Client: Which surface of the target does the binder cover?

Consultant: The target is a Caulobacter toxin, possibly one domain of it. The binder, a nanobody, lies across two helices and the neighbouring strand, where charged and hydrophobic side chains mix. Every structure and outcome here is computed, not measured.

Client: I have both sequences, numbered sequentially rather than by an antibody scheme.

Target: MSGYRLSFLARRDIDDIRAYSKAQWGPRRAAAYLRDIQRAFDLVGSHPAAGRQDERLISVYRRHTVGSHVIFYRSASQMTLIVRILHQQMDPSSHL

Starting nanobody: EVQLVESGGGLVQAGGSLRLSCVASGIDVEYDKMAWYRQPPGNERDWVATIAVFSTNYADSVKGRFTVSRDNAKNTLYLQMNSLEPEDTATYYCWDSFSKIWGQGTLVTVSS

The predicted pose of the binder on its target:
């Protein structure tokens, strides 16, 4: 019973990750990676304090790493809002 | 406004199959965590299955017999029920975790 939702931009990030992973590794390996991402969504939804506060951003965003990606999220009322899912090599200040 | 409308229930013999549909509006079934629940006559609502963006999970009592899926183009959630038993008799509801909205339910009756 996770309490999260995906922002519009996070939904776009998911679409890109799904397409890239399938193209690079085929559907089975991509599905395994995507399930890791799903577990991370569930974790930050049920335990919002699990991620780190991002020191470089003057914001309420927290971050949680899964594989080669970082989930950026914040608390919103009674839910966790997943704002972006960015590749770990991307500069979050350019995308947040 | 969020609406969920279930259909596909009916009377079926034990061992038979049914597919339930849940047509959604006001949400996007591709991205929301959604679930099927059922309420046997005179009992509380029981969890049946959950579908998330990248995973599905099932109650032990339905594993291997029921499959949840979705058609994103039709904005519709499905529950395929095989090898039905009389204990599966219930009103089946779909539920959206984001909006916390329930459908009106569809009755499934499994006869011996």
């Amino acid at each position: 019973m996770s309490g999260y939702r995906l922002s519009f931009l996070a939904r776009r990030d998911i679409d890109d990750i799904r397409a890239y992973s399938k193209a690079q590794w085929g559907p089975r390996r991509a599905a395994a990676y995507l399930r890791d991402i799903q577990r991370a969504f569930d974790l930050v939804g049920s335990h919002p304090a699990a991620g780190r506060q991002d020191e470089r951003l003057i914001s309420v965003y927290r971050r949680h790493t899964v594989g080669s990606h970082v989930i950026f999220y914040r608390s919103a009322s009674q839910m966790t809002l997943i704002v972006r899912i960015l590749h770990q090599q991307m500069d979050p200040s350019s995308h947040l | 406004e969020v609406q969920l409308v279930e259909s596909g229930g009916g009377l079926v013999q034990a061992g038979g199959s049914l597919r339930l549909s849940c047509v959604a509006s006001g949400i996007d079934v591709e991205y929301d965590k959604m679930a099927w629940y059922r309420q046997p006559p005179g009992n509380e609502r029981d969890w049946v299955a959950t579908i998330a963006v990248f995973s599905t999970n099932y109650a032990d009592s339905v594993k291997g017999r029921f499959t949840v899926s979705r058609d994103n183009a039709k904005n519709t959630l499905y529950l395929q029920m095989n090898s039905l038993e009389p204990e599966d008799t219930a009103t089946y509801y779909c539920w959206d975790s984001f909006s916390k909205i329930w459908g009106q339910g569809t009755l499934v009756t499994v006869s011996s």

What happens with serine in place of Asp28 and tyrosine in place of Glu30, in the binder's CDR1?

Consultant: The modelled interface improves, making this the working design. Glu30 forms a salt bridge with the target's Arg18 but sits near its Asp15. Tyrosine hydrogen-bonds to Arg18 without that like-charge pairing, which may help, and CDR2 gains contacts with Arg18 too. Position 28 only grazes the target's Arg11 either way. Neither edit can be credited alone.

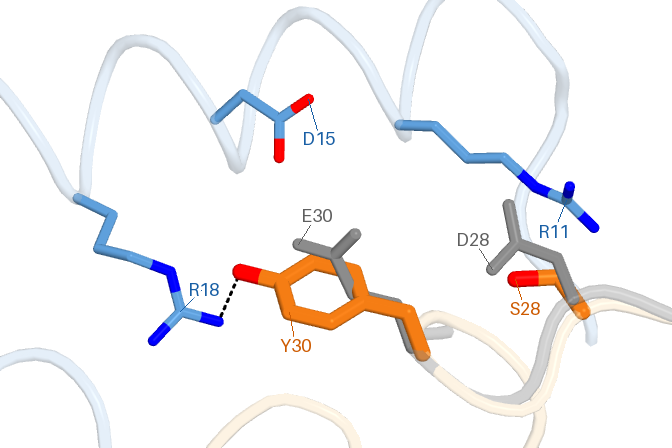
Serine in place of Asp28 and tyrosine in place of Glu30, with old side chains gray, new ones orange and the target's Arg11, Asp15 and Arg18 blue. The close-ups each come from a single predicted structure, whose polar contacts are dashed; only those that persist from model to model count as bonds in the text.

Client: And arginine in place of Tyr30, with isoleucine in place of Val53 in CDR2?

Consultant: That ranks lower and is dropped. Arginine pairs with the target's Asp15 but approaches its Arg18, so either charge here seems to meet a repelling neighbour. Isoleucine keeps valine's contact with the target's Ile14 and adds Leu6, but loses Phe41 and the backbone hydrogen bond to Arg18.

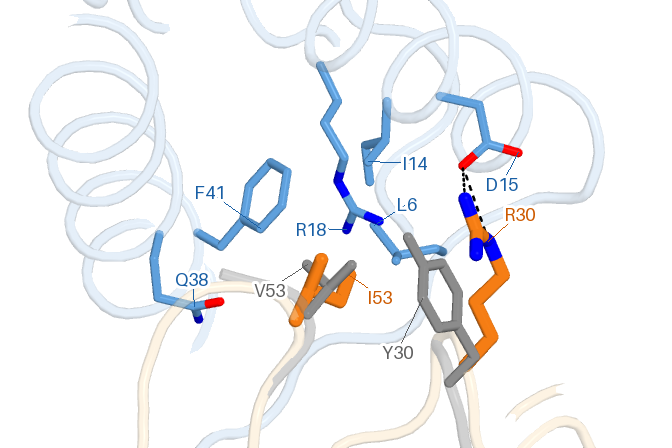
Arginine in place of Tyr30 and isoleucine in place of Val53, with target Leu6, Ile14, Asp15, Arg18 and Phe41.

Client: What about leucine in place of Ile27, in CDR1?

Consultant: It is predicted to stabilize the complex, and is kept. Neither residue touches the target consistently, so the contacts don't explain the gain.

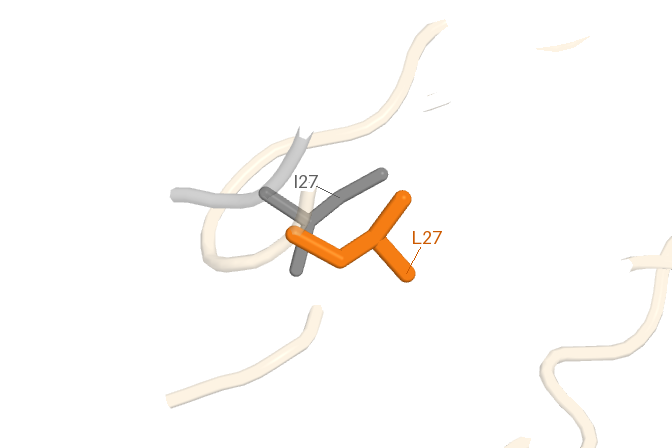
Leucine in place of Ile27, with no target residue near enough to draw.

Client: Leucine in place of Val53 and tyrosine in place of Phe54, both in CDR2?

Consultant: This ranks higher and becomes the working design. Leucine still rests on the target's Ile14, while its backbone hydrogen bond moves from Arg18 to Gln38. Tyrosine retains the ring's contacts with the target's Ile14, Leu34 and Gln38, but loses Arg18, Ile37 and Phe41. The binder's Lys33 gains contact with the target's Tyr4, so the loops may be seated better.

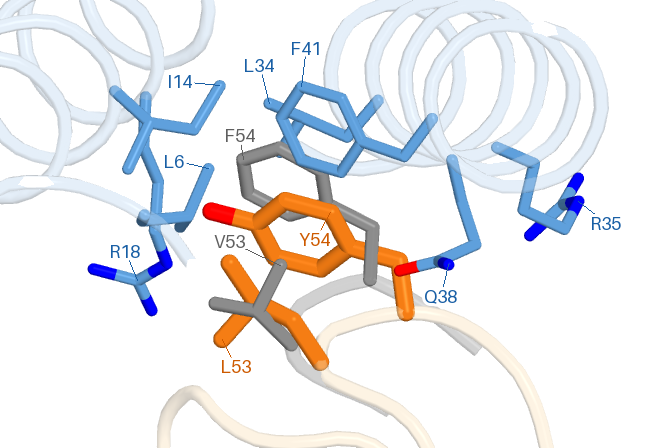
Leucine in place of Val53 and tyrosine in place of Phe54, with target Ile14, Arg18, Leu34, Gln38 and Phe41.

Client: Glutamine in place of Tyr54, with tyrosine in place of Trp95 in CDR3?

Consultant: The modelled interface deteriorates sharply, and both edits are discarded. No reliable binding pose emerges. Trp95 only brushes the target's Met1, so removing the ring from the target's Ile14 and Leu34 is the likelier cause, though it isn't isolated.

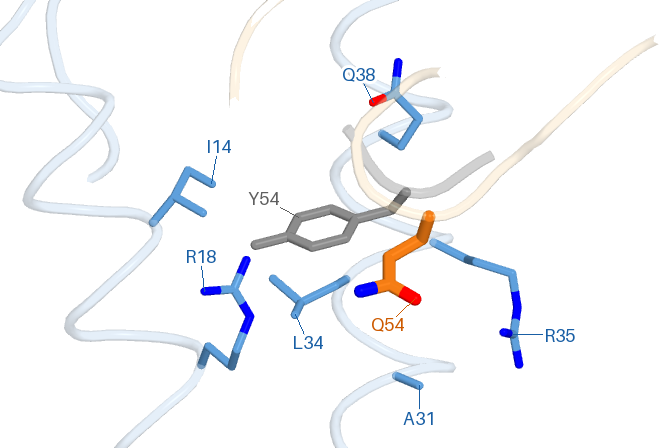
Glutamine in place of Tyr54, with target Ile14, Arg18, Leu34 and Gln38.

Client: Arginine in place of Lys33 in CDR1, and phenylalanine in place of Tyr54?

Consultant: The pair is predicted to destabilize the complex, so the working design stands. Arginine preserves lysine's contacts with the target's Asp42 and Tyr4 and adds a hydrogen bond to Ser2, while phenylalanine matches tyrosine's contacts. The binder's Lys100 loses its hydrogen bond to the backbone of the target's Met1, but the cause remains unclear.

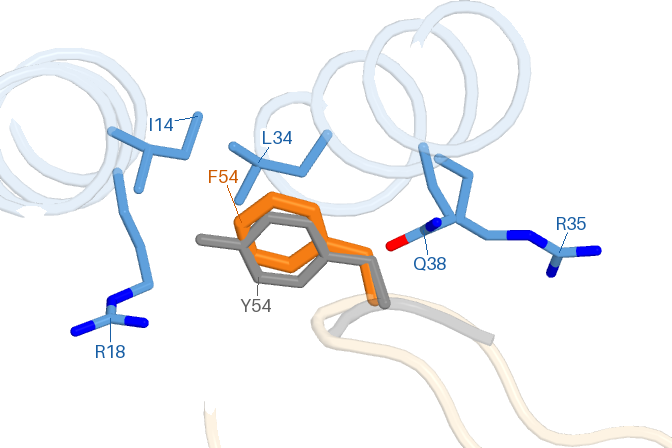
Phenylalanine in place of Tyr54, with target Ile14, Arg18, Leu34 and Gln38.

Client: Suppose phenylalanine in place of Tyr54 comes with glutamate in place of Asp32, in CDR1?

Consultant: The ranking is about level, and neither is adopted. Asp32, initially paired with the target's Arg11, now forms a salt bridge with Arg5, and glutamate does the same. Phenylalanine keeps the ring's contacts and adds the target's Arg18. This points toward Arg33 as the previous design's problem.

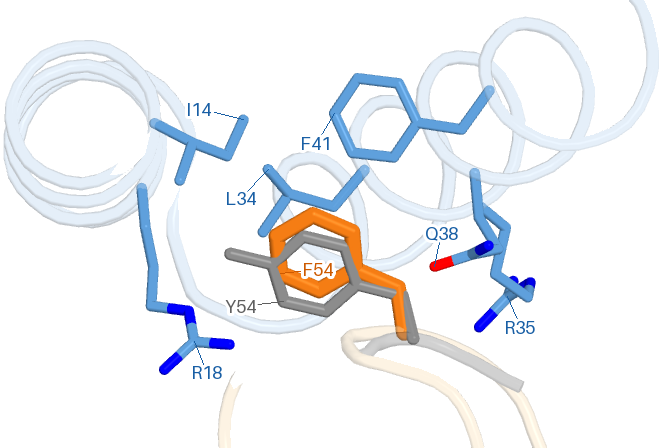
Phenylalanine in place of Tyr54, with target Ile14, Arg18, Leu34, Gln38 and Phe41.

Client: Tryptophan in place of Tyr31 in CDR1, and glutamate in place of Leu53?

Consultant: That ranks far lower and is set aside. The binder's placement becomes uncertain. Tryptophan lacks the hydroxyl of Tyr31, which lies against the target's Arg11 and hydrogen-bonds to Asp15, while glutamate would put a charge against the target's hydrophobic Ile14. Either could contribute.

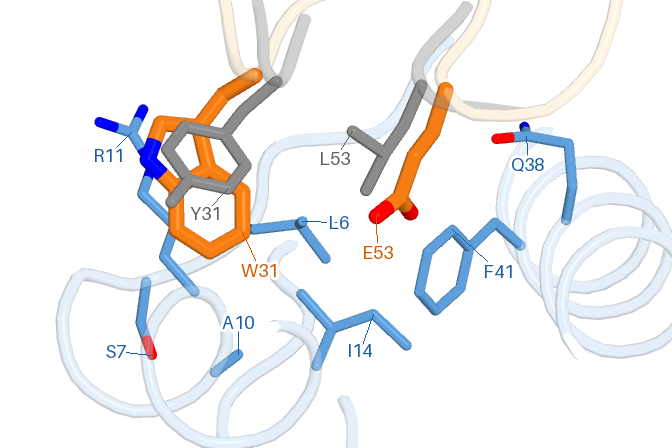
Tryptophan in place of Tyr31 and glutamate in place of Leu53, laid onto the earlier pose, with target Leu6, Arg11, Ile14 and Gln38.

Client: How does threonine in place of Asp32 fare?

Consultant: It is predicted to destabilize the complex greatly, so aspartate stays. The salt bridge to the target's Arg5 disappears, as do the binder's contacts from Lys33 to Tyr4 and from Lys100 to Met1. Since glutamate is tolerated, the negative charge appears to matter more than side-chain length.

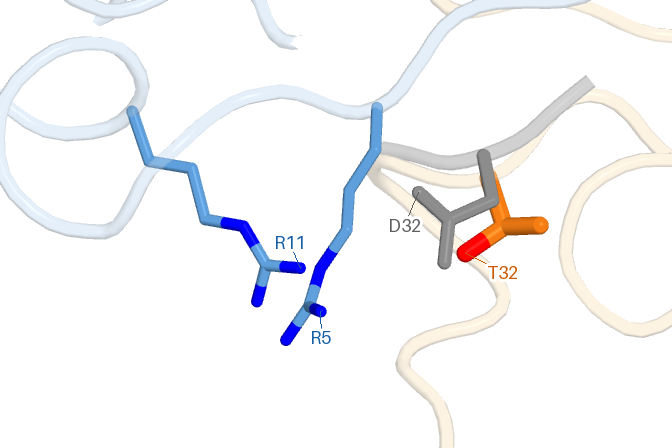
Threonine in place of Asp32, with target Arg5 and Arg11.

Client: Phenylalanine in place of Leu53 and arginine in place of Tyr54?

Consultant: The modelled interface deteriorates badly, and the working design is unchanged. There is no dependable pose to inspect. Phenylalanine might crowd the target's Ile14, while arginine trades a ring for a positive charge on a hydrophobic patch near the target's Arg18.

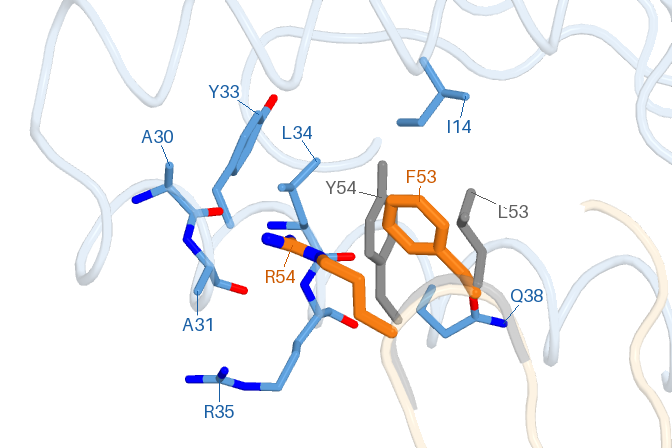
Phenylalanine in place of Leu53 and arginine in place of Tyr54, laid onto the earlier pose, with target Ile14, Leu34, Arg35 and Gln38.

Client: Leucine in place of the binder's Met34 in CDR1, and aspartate in place of Ser55 in CDR2?

Consultant: The modelled interface improves, and both are carried forward. The contacts offer no explanation. The binder's position 34 has no lasting target contact either way. Serine grazes the target's Gln38, whereas aspartate sits near the like-charged Asp42, and the binder's Lys100 loses its bond to Met1.

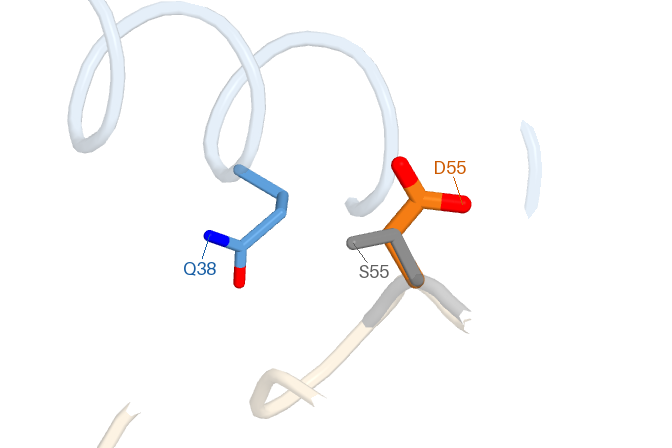
Aspartate in place of Ser55, with target Gln38.

Client: Leucine in place of Ala52 in CDR2, with lysine in place of Asp96 in CDR3?

Consultant: This design ranks much lower and is abandoned. It yields no trustworthy pose. Asp96 forms a salt bridge with the target's Arg5, which lysine would be expected to repel. Alanine lightly touches the target's Tyr4 and Gln38, where leucine may not fit.

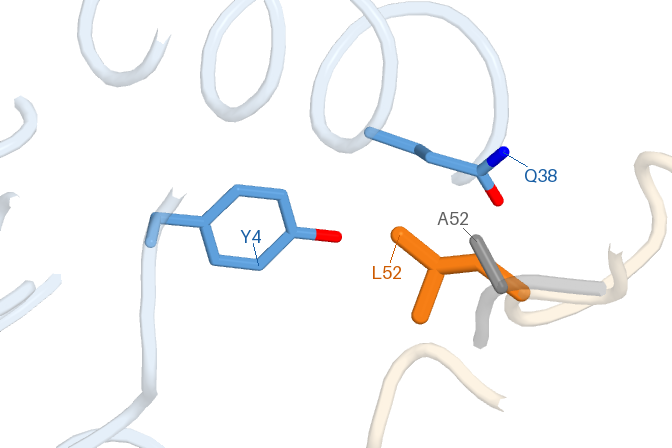
Leucine in place of Ala52, with target Tyr4 and Gln38.

Client: Arginine in place of Lys33, and leucine in place of Ser97 in CDR3?

Consultant: These are predicted to destabilize the complex severely, and neither is kept. Arginine holds the target's Asp42 but loses lysine's current contacts with Ser2 and Tyr4. Leucine gives up serine's hydrogen bond to the Ser2 backbone and merely skims the target's Met1 and Gly3. The binder's Trp95 also leaves Met1, suggesting a loosened hold on the target's N-terminus.

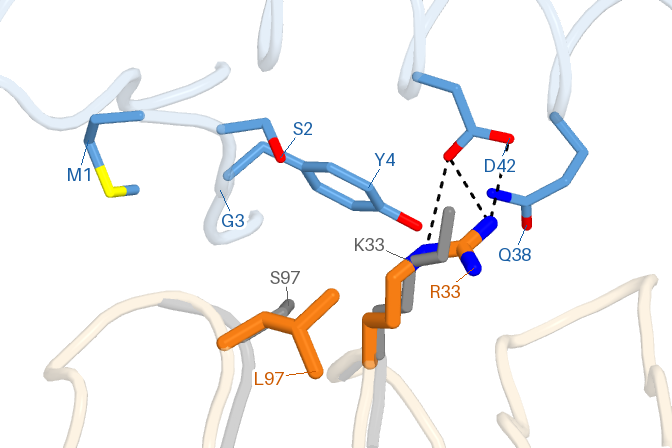
Arginine in place of Lys33 and leucine in place of Ser97, with target Met1, Ser2, Gly3, Tyr4 and Asp42.

Client: And tryptophan in place of Tyr31 by itself?

Consultant: It ranks lower, so tyrosine remains. Tryptophan still lies against the target's Leu6 and Arg11 and reaches Ile14, but loses Asp15, probably the costly change. The milder drop suggests that Glu53 added to the earlier pair's collapse, although the working design has changed since.

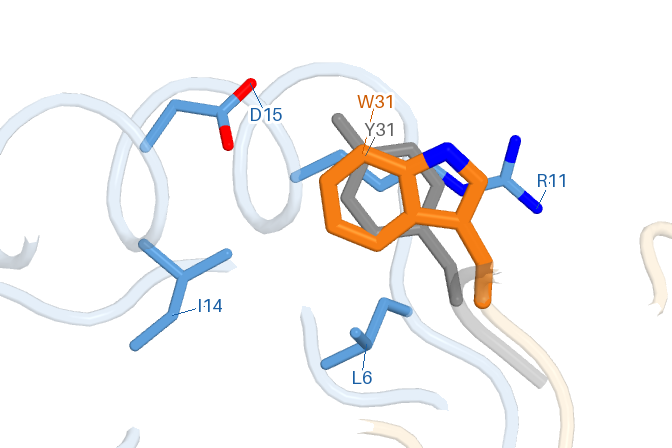
Tryptophan in place of Tyr31, with target Leu6, Arg11, Ile14 and Asp15.

Client: Lysine in place of Ser28 and serine in place of Lys33?

Consultant: The modelled interface deteriorates steeply, and both are rejected. No convincing pose is found. Serine lacks the charge and reach to replace lysine's salt bridge with the target's Asp42, and Lys28 would bring positive charge near the target's Arg11. Their effects can't be separated.

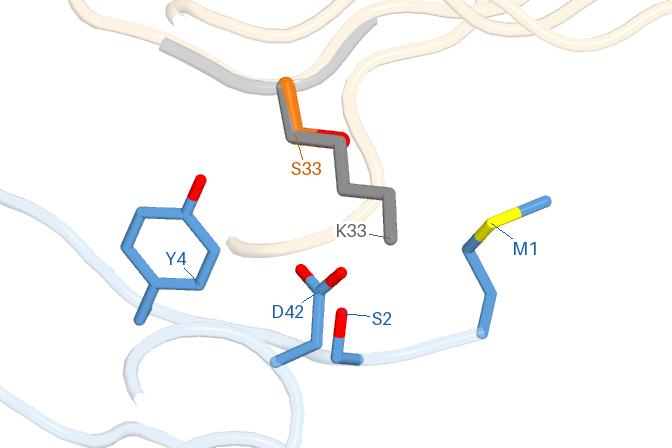
Serine in place of Lys33, laid onto the earlier pose, with target Met1, Ser2, Tyr4 and Asp42.

Client: Aspartate in place of Gly26 in CDR1, with phenylalanine in place of Tyr54?

Consultant: The modelled interface is essentially unchanged, and the working design stays. Position 26 hardly touches the target's Arg5 either way, and the binder's Asp55 no longer sits close to Asp42. Both rings make the same contacts, so tyrosine's hydroxyl looks dispensable.

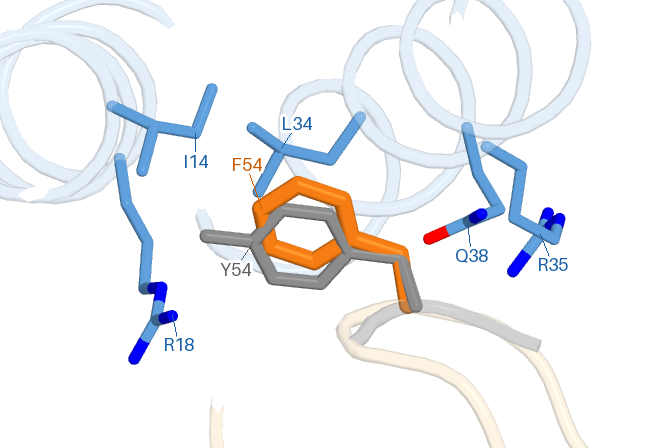
Phenylalanine in place of Tyr54, with target Ile14, Arg18, Leu34 and Gln38.

Client: Which design is best overall?

Consultant: The one carrying Leu27, Ser28, Tyr30, Leu34, Leu53, Tyr54 and Asp55. It ranks far higher than the start, with a confidently predicted interface.

Final nanobody: EVQLVESGGGLVQAGGSLRLSCVASGLSVYYDKLAWYRQPPGNERDWVATIALYDTNYADSVKGRFTVSRDNAKNTLYLQMNSLEPEDTATYYCWDSFSKIWGQGTLVTVSS

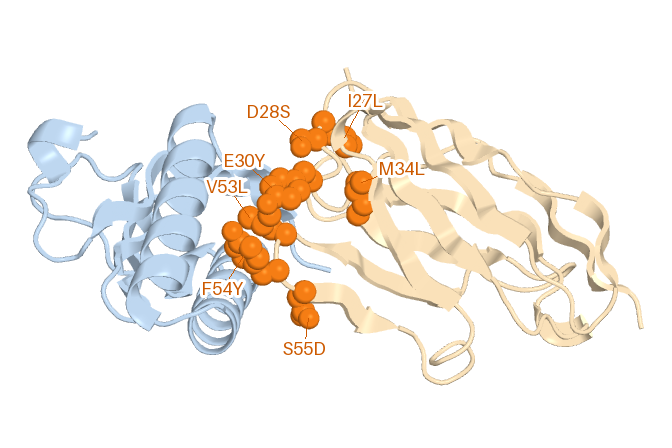
The final complex, with the target pale blue, the binder pale orange and side chains that differ from the start as orange spheres.

Client: So what does this target want from a binder?

Consultant: On the helices, the predictions favor an aromatic ring at binder position 54 against the target's Ile14, Arg18, Leu34 and Gln38, with leucine at 53 beside Ile14 and both backbones hydrogen-bonding to Gln38. They favor tyrosine at 31 for the target's Asp15, and lysine at 33 for its Asp42.

Along the strand and N-terminus, they favor acids at binder positions 32 and 96 for the target's Arg5, and serine at 97 for its Ser2 backbone. The binder's Phe98 covers Tyr4, Arg5 and Met79, while its Trp95 and framework Tyr37 cover Met1, though none of these is tested alone.

The clearest things to avoid are losing the acid at 32 and putting tryptophan at 31. On the weaker evidence of paired edits, the predictions also disfavor charge at 30 or 53, a nonaromatic residue at 54, replacing Lys33, positive charge at 96 and bulk at 52 or 97.